Side-chain changes in a minibinder against a DUF7770 domain-containing protein

The most distinctive residue of this site is an arginine at the end of an exposed target strand, a fixed positive charge beside a largely greasy surface. It belongs to a DUF7770 domain-containing protein from the fungus Dichomitus squalens, and the binder is a minibinder of 64 residues.

Target sequence: MPVLFVRILVNMILGGRASGETSTQSVPMAHFRILLVLDDSSNSPLSIGLNSVGLVTTTGLTRMHVISRNWTHSAGTTRVLAEQDVHFIPGHALPTVDTVLNLLVGNKRHHYMLHASGSGCRYWTKVVLQDLIRAGYMAPGSDSIVATIKDEIAKANPQILMLADAEGTFF
Starting binder sequence: MIEEELLAFDDDDDDDFFVVLSLWVDEEGRSALSKYTRKKDGTIEVKRYYFPKPFTFDDLGFRR

Predicted complex (target, then binder):
């Protein structure tokens, strides 16, 4: 099934500390995730969600979640901070879902550990876009949208803790 | 491992999902896939695979 375009979806989450540390307040944070949009019609919306999810354990180790969804815009109770579309190069064949997933698995994008600060989803998202650029699906520089989205969120939402661009580790 | 907590990052917007694919690395450094399927009775079935094959679209379990 062809992927029409990529949608970057950013939600507000609470970044509370693990119970094994001293008591700290939960802080609103931004969590970046990716939708592979397969159908953006109002009648039959369909997308594949890609999400780098931290384990609740102490390691910073992540999992890559892949979820089929009957929506392309978050309409639930989750607070959406941003949505931005990243288009493929016009006139080229669209990648299939299988092509994108095999590209990411082949590049070991599920082999990812968050930075010691607990941050790293922006970097993970950027690296996924870089894989699509390197494979020839997206124009060079398309991954710059992650920094643009971060800056727009920070400007509009001063209450959200925007950690510095911490890079996790692919291993 | 607390797999229910891993699913909490996917929020209430996922009410219609029947299948989640979770790609991860085990303690021995092997790539693994866990397929979570929500069954009709509300229980969650978990199947684990170690990586032998590329994904196909059918492995995602899209709702029809």
């Amino acid at each position: 099934m062809p992927v029409l375009f990529v949608r970057i979806l950013v939600n507000m989450i609470l970044g509370g500390r693990a119970s094994g540390e001293t008591s700290t307040q939960s802080v609103p944070m931004a969590h970046f995730r990716i939708l592979l949009v397969l159908d953006d019609s109002s009648n039959s919306p369909l997308s594949i969600g890609l999400n780098s999810v931290g384990l609740v354990t102490t390691t910073g180790l992540t999992r890559m979640h892949v979820i089929s969804r009957n929506w392309t815009h978050s309409a639930g109770t989750t607070r959406v901070l941003a949505e931005q579309d990243v288009h493929f190069i016009p006139g080229h064949a669209l990648p299939t879902v299988d092509t994108v997933l095999n590209l990411l698995v082949g590049n070991k994008r599920h082999h990812y550990m968050l930075h010691a600060s607990g941050s790293g989803c922006r970097y993970w998202t950027k690296v996924v876009l870089q894989d699509l650029i390197r494979a020839g699906y997206m124009a060079p520089g398309s991954d710059s949208i992650v920094a643009t989205i971060k800056d727009e969120i920070a400007k509009a939402n001063p209450q959200i803790l925007m950690l510095a661009d911490a890079e996790g580790t692919f291993f | 491992m607390i797999e229910e907590e891993l699913l909490a990052f996917d929020d209430d917007d996922d009410d219609d999902f029947f299948v989640v694919l979770s790609l991860w690395v085990d303690e021995e450094g092997r790539s693994a896939l866990s397929k979570y399927t929500r069954k009709k009775d509300g229980t969650i079935e978990v199947k684990r695979y170690y990586f032998p094959k590329p994904f196909t679209f059918d492995d995602l379990g899209f709702r029809r």

That arginine is the target's R69. In the starting model, the binder's D10 and D14 both formed salt bridges with it. Next to it, the binder's L21 and L23 paired backbone to backbone with the target's V66 and M64, extending its sheet. Further along, the binder's F51, F55, F57 and F62 covered a hydrophobic patch that included the target's I48, V97, L101 and V105. Structures and outcomes alike were computed, not measured: each verdict reflects how a structure prediction model rated that variant's interface. Each mutant below was built on the working design, meaning the best one so far.

Mutant 1. Two substitutions came together: F to S at position 55 and F to L at position 57, both in a binder loop. F55 rested against the target's L101 and V105, and its backbone hydrogen-bonded to N102. F57 covered M1 and V97, with a backbone hydrogen bond to D98. In this binder, the pair was predicted to reduce binding, so the working design stayed as it was. The model gave no trustworthy placement for either new residue. Losing two aromatic rings from a greasy patch probably hurt, but the two effects cannot be separated here.

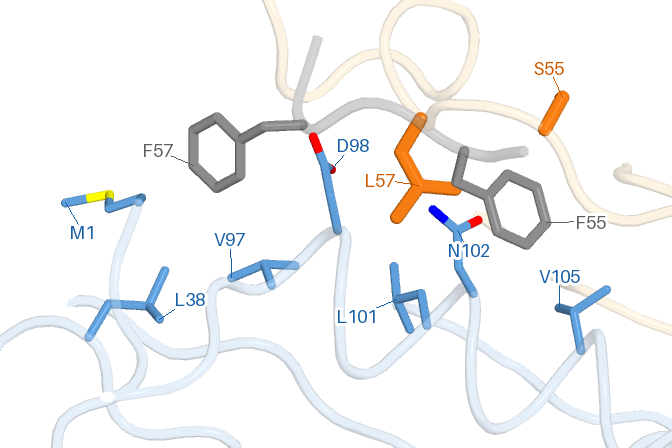
F55S and F57L in orange over the old side chains in gray, with the target's M1, L38, V97, D98, L101, N102 and V105 in blue; the variant is laid onto the earlier design's pose. Throughout, dashed lines are the polar contacts of just the one model drawn; only those that persist from model to model count as bonds in the text.

Mutant 2. The substitution was F to S at position 17, in the loop just before the binder's first strand. F17 leaned on the target's I67, and S offers a small polar group instead of a ring. With S in place, the binder appeared in the model to match the working design, which was kept unchanged. S17 made no lasting contact with the target, and the binder's D14 lost its salt bridge with R69. The ring was probably adding little at this position.

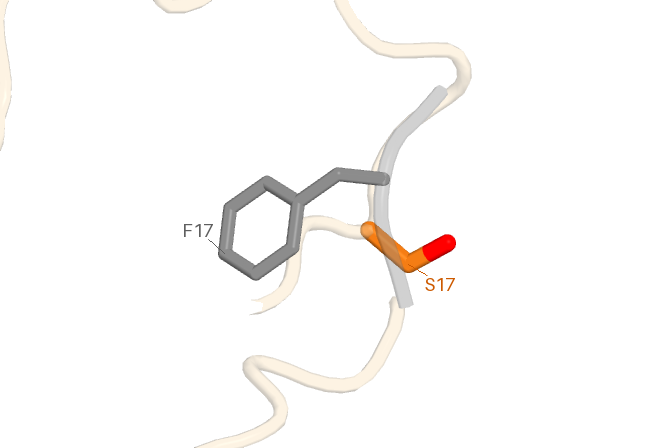
F17S, with the old binder laid onto the new pose; no target residue is close enough to be drawn.

Mutant 3. Here F became M at position 57, this time alone. F57 still covered the target's M1 and V97 and still made its backbone hydrogen bond to D98. The computed call for F to M at position 57 was that binding was flat, and the substitution was not carried forward. M57 kept its contact with V97 but lost those with M1 and D98. M is also long and hydrophobic, which may be why it could stand in for the ring.

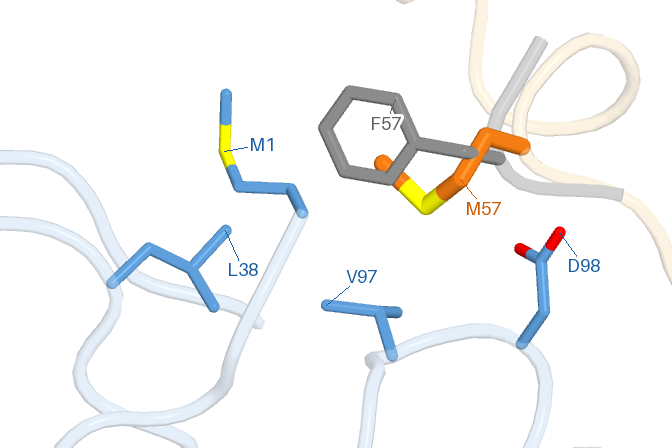
F57M, with the target's M1, L38, V97 and D98.

Mutant 4. The substitution was D to H at position 11, in the acidic loop. D11 only grazed the target's T78, though its neighbors D10 and D14 were paired with R69. H is larger and mostly uncharged. Once H was in the sequence, affinity was predicted to be much lower, and the working design stood. No reliable placement emerged for H11. One likely factor is the loss of a negative charge from a loop that faces a basic target residue.

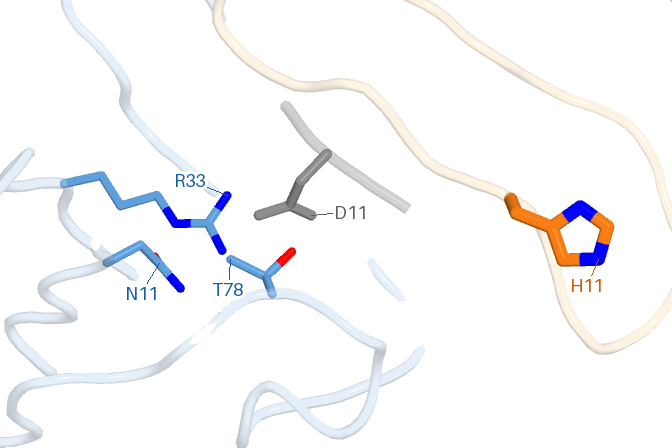
D11H, with the target's N11, R33 and T78; the variant is laid onto the earlier design's pose.

Mutant 5. At position 24, in the binder's first strand, W was replaced by Y. W24 lay against the target's R63. Y is a smaller aromatic that carries a hydroxyl. Once this mutant was considered, binding to the target was expected to increase relative to the working design, so Y24 was carried forward. Y24 kept the contact with R63. Elsewhere, the binder's E5 gained a salt bridge with R63 and a contact with L55, while S31 lost its packing against H110. The smaller ring may have left room for E5 to reach R63.

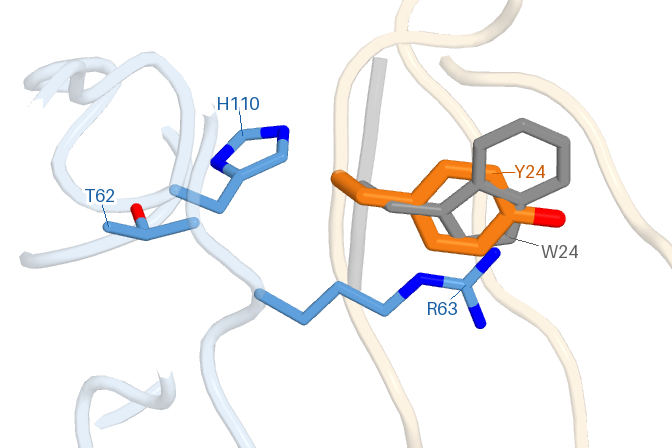
W24Y, with the target's T62, R63 and H110.

Mutant 6. The substitution was F to Y at position 9, in the binder's first helix, which adds a single hydroxyl to the ring. F9 sat among the target's I13, H31 and V53. With Y at position 9, the predicted hold of the binder on the target loosened sharply, and F9 stayed. The model could not place Y9 with any confidence. The added polar group probably fitted poorly beside I13 and V53.

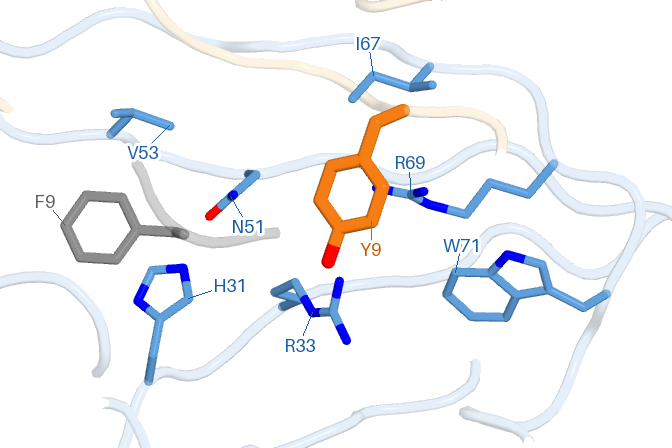
F9Y, with the target's H31, R33, N51, V53, I67, R69 and W71; the variant is laid onto the earlier design's pose.

Mutant 7. At position 63, near the binder's C-terminus, R was replaced by V. The binder's R63 made only marginal contact with the target's L46, S68 and N70. V is shorter, uncharged and hydrophobic. In this binder, R to V at position 63 was predicted to boost binding, and V63 joined the working design. V63 settled against the target's I48, a like-with-like hydrophobic match that may account for part of the gain. The whole pose also moved, and the binder's D10 lost a salt bridge with R33.

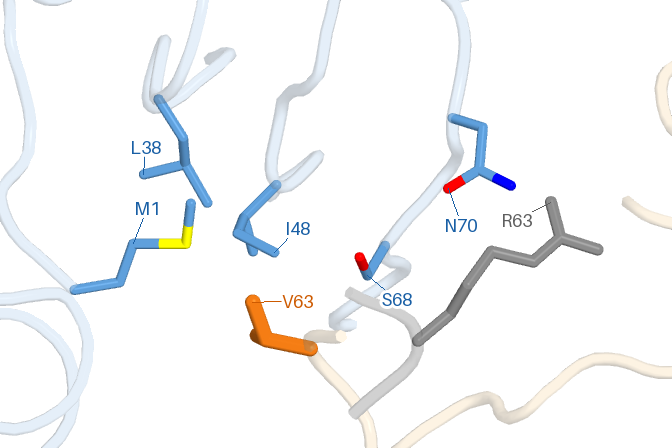
R63V, with the target's M1, L38, I48, S68 and N70.

Mutant 8. The substitution was L to M at position 23, in the middle of the binder's first strand. L23 paired with the target's M64 through its backbone, while its side chain covered M64 and H110. With M in place, the binder appeared in the model to match the working design, which went forward unchanged. M23 kept all of those contacts and added one with V66. The two side chains are similar in size and both hydrophobic, so a near-equal result is unsurprising.

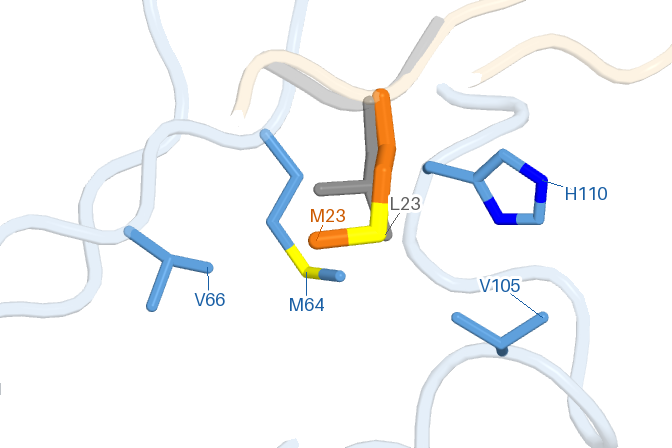
L23M, with the target's M64, V66, V105 and H110.

Mutant 9. At position 32, in the binder's second strand, A was replaced by M. A32 brushed lightly against the target's H110, and M is much bulkier. The computed call for A to M at position 32 was that binding was down, and A32 was retained. M32 found no stable contact with the target. The pose shifted, and the binder's L23 lost its packing against M64. The extra bulk may simply not have fitted.

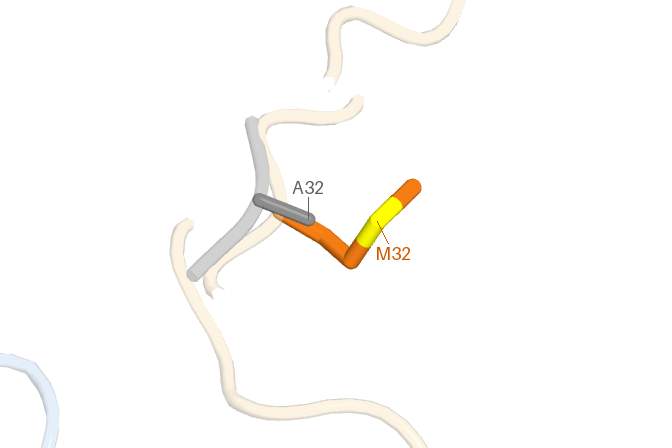
A32M; no target residue is close enough to be drawn.

Mutant 10. The substitution was K to R at position 53, in a binder loop, exchanging one positive charge for another. K53 made slight contact with the target's N102. Once R was in the sequence, affinity was predicted to be unchanged, and K53 stayed. R53 had no steady contact with the target. Elsewhere, the binder's E5 reached V56, F9 reached V53 and V20 reached H65, without any overall gain. The conserved charge and the slight original contact both fit a neutral result.

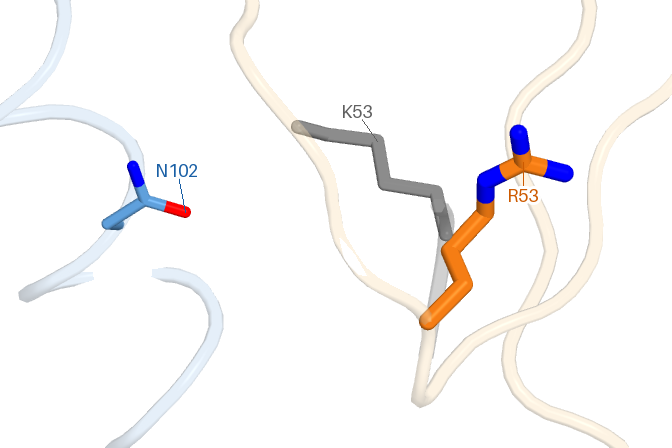
K53R, with the target's N102.

Mutant 11. Two substitutions came together: E to K at position 5, in the first helix, and D to N at position 14, in the acidic loop. E5 touched the target's L55 and R63 and held R63 in a salt bridge. D14 had no lasting contact in the current pose. Once this mutant was considered, binding to the target was expected to decrease greatly relative to the working design, and neither substitution was kept. Neither new residue could be placed reliably. K5 would bring a positive charge toward R63, a plausible cause of trouble, but the share due to N14 is unknown.

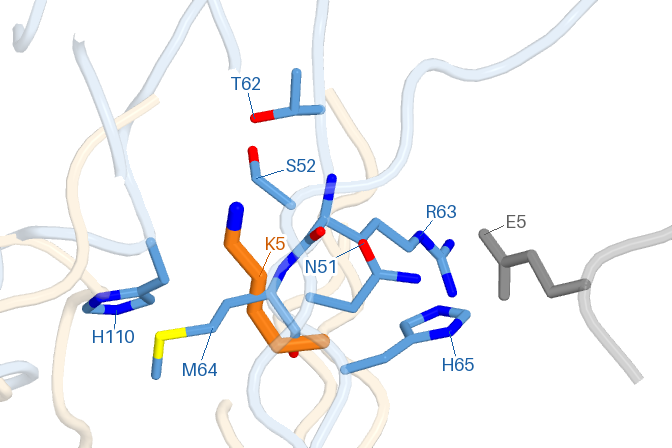
E5K, with the target's N51, S52, T62, R63, M64, H65 and H110; the variant is laid onto the earlier design's pose.

Mutant 12. This mutant paired A to E at position 8, in the first helix, with D to M at position 10, in the loop that follows. Neither A8 nor D10 had a steady contact with the target in the current pose. With both substitutions, the predicted hold of the binder on the target tightened, and both were carried forward. E8 still touched nothing on the target, and M10 only skimmed I67 and R69. Elsewhere, the binder's F9 reached V53, and the side chain of its R64 hydrogen-bonded to the backbone of S68. The new residues' own contacts do not explain the gain, and neither can be credited alone.

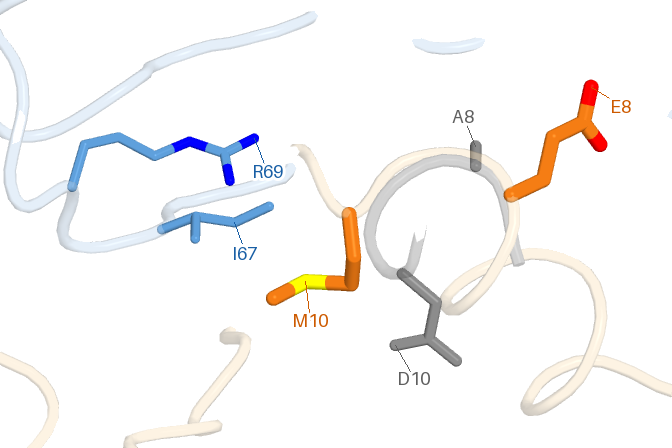
A8E and D10M, with the target's I67 and R69.

Mutant 13. Position 23 was tried again, this time L to R. L23 still paired with the target's M64 through its backbone and covered M64 and H110. R is long and positively charged. In this binder, L to R at position 23 was predicted to reduce binding severely, and L23 stayed. The model offered no dependable placement for R23. A charge set against a hydrophobic residue such as M64 is a likely reason, and it fits with uncharged M having been tolerated here.

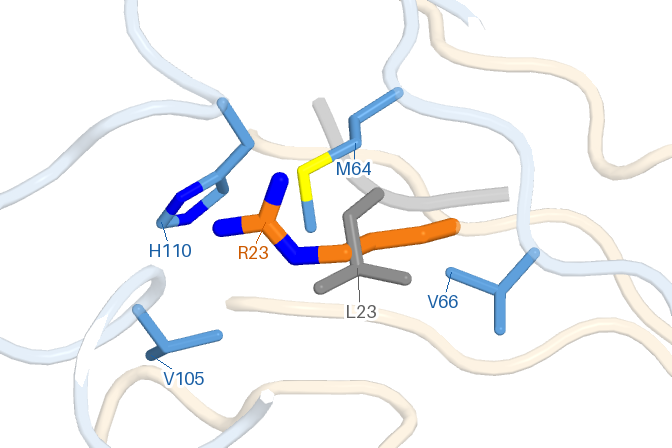
L23R, with the target's M64, V66, V105 and H110; the variant is laid onto the earlier design's pose.

Mutant 14. The substitution was F to I at position 55, which keeps a hydrophobic side chain but removes the ring. In the current pose, F55 had no steady contact with the target. With I in place, the binder appeared in the model to underperform the working design, so F55 stayed. I55 itself gained a contact with L101 and a backbone hydrogen bond to N102. The pose moved, however: the binder's F51 lost V105, while F57 gave up D98 and L101 for M1 and V97. These mixed changes do not clearly explain the result.

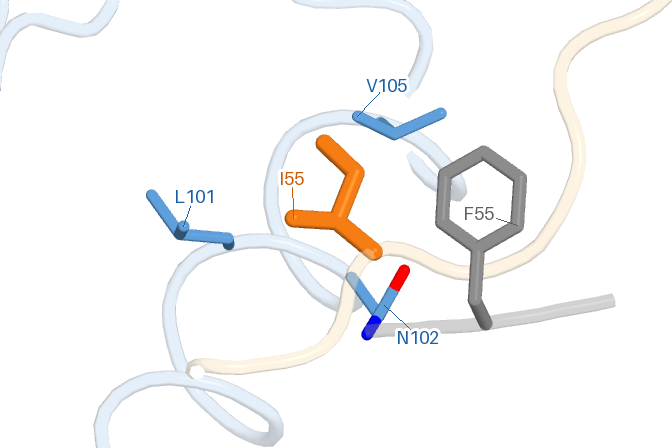
F55I, with the target's L101, N102 and V105; the old binder is laid onto the new pose.

Mutant 15. Two first-strand substitutions came together: F to Q at position 18 and V to L at position 20. F18 had no steady contact with the target, while V20 rested on I67. The computed call for this pair was that binding was flat, and neither substitution was adopted. Q18 remained out of contact, and L20 turned from I67 to H65. V and L are both hydrophobic, which may explain the tolerance at position 20, although the pairing could hide opposing effects.

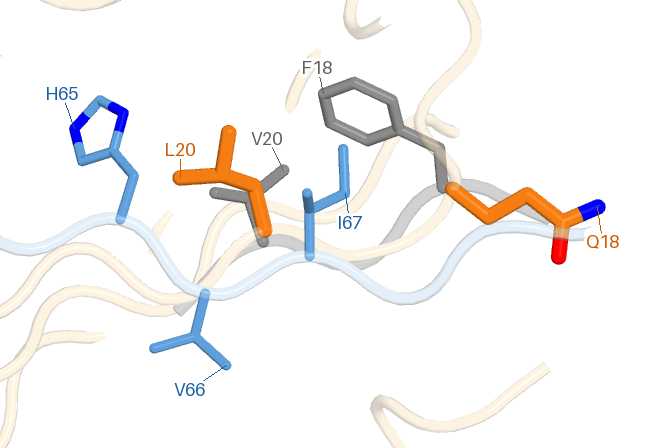
F18Q and V20L, with the target's H65, V66 and I67.

Mutant 16. The substitution was T to D at position 56, in the loop between F55 and F57. T56 came just within reach of the target's D98, and D adds a negative charge. Once D was in the sequence, affinity was predicted to be much lower, and T56 stayed. D56 sat close to D98, where two like charges probably repelled each other. The binder's F57 lost its contact with D98, and V63 lost I48.

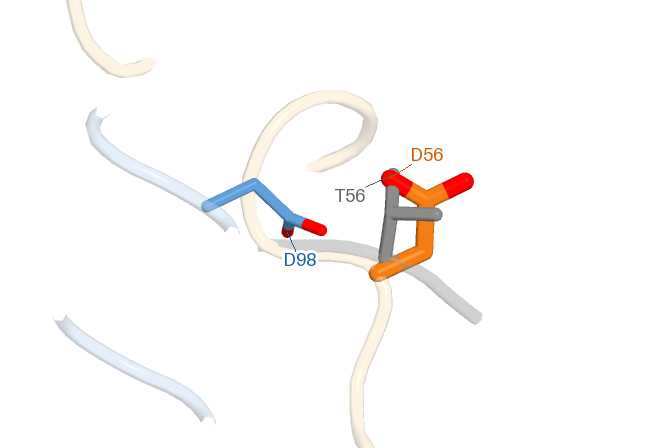
T56D, with the target's D98.

Mutant 17. At position 62, near the binder's C-terminus, F was replaced by I. F62 covered the target's I48, V66, V97 and L101. Once this mutant was considered, binding to the target was expected to decrease relative to the working design, and F62 stayed. I62 kept only V66 among those side chains, though its backbone gained a hydrogen bond to S68. The binder's R64 lost its contacts with S68. The smaller, ringless side chain probably covered too little of the patch.

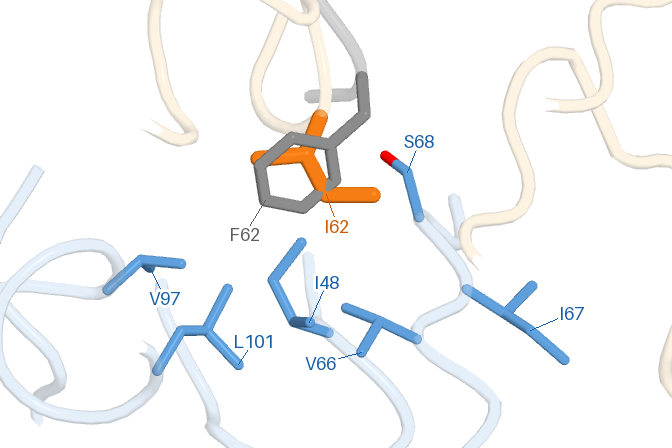
F62I, with the target's I48, V66, I67, S68, V97 and L101.

The best design overall was therefore the one left by mutant 12, carrying E8, M10, Y24 and V63.

Final binder sequence: MIEEELLEFMDDDDDDFFVVLSLYVDEEGRSALSKYTRKKDGTIEVKRYYFPKPFTFDDLGFVR

It was predicted to bind far better than the starting design. In its model, the binder's D11 and D13 both formed salt bridges with the target's R69, Y24 lay on R63, V63 on I48, and F62 across I48, V66, V97 and L101.

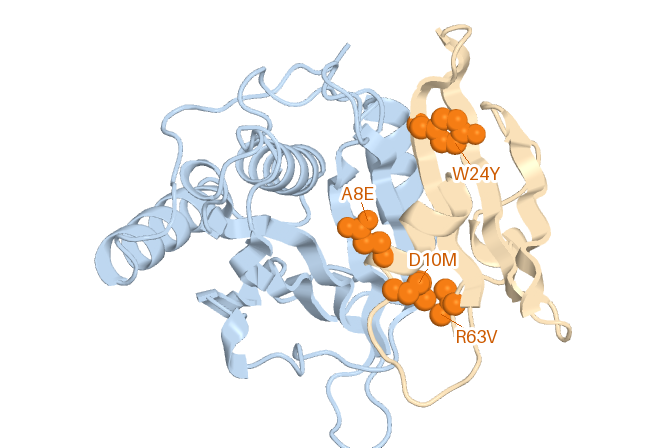
The whole final complex, with the target in pale blue, the binder in pale orange, and the side chains that differ from the start as orange spheres.

What this target wants from a binder

The predictions favored a strand that pairs with the target's M64 and V66, flanked by acids on one side and hydrophobic side chains on the other. In that strand, position 23 needed an uncharged hydrophobic residue: L and M scored alike, while R failed badly. Position 24 favored Y over W against the target's R63. Position 20 seemed to accept V or L, though L was tried only alongside another change.

Around the target's R69 and R63, negative charge looked useful. D11 should stay, since H was much worse. Losing the acids at 5 and 14 together was also costly, though which one mattered more is open. Not every acid was essential, because D10 gave way to M in a successful pair with E8.

Against I48, V97, L101 and V105, large hydrophobic side chains did best. Position 62 favored F over I, and so did position 55, for reasons the contacts leave unclear. Position 57 accepted F or M; L was tried there only together with a change at 55. Position 63 favored V over R. Position 9 called for F without an added hydroxyl.

The changes to avoid were a new acid at position 56, near the target's D98, and a bulky side chain at position 32. Positions 17 and 53 looked forgiving, which makes them reasonable places to vary for other purposes.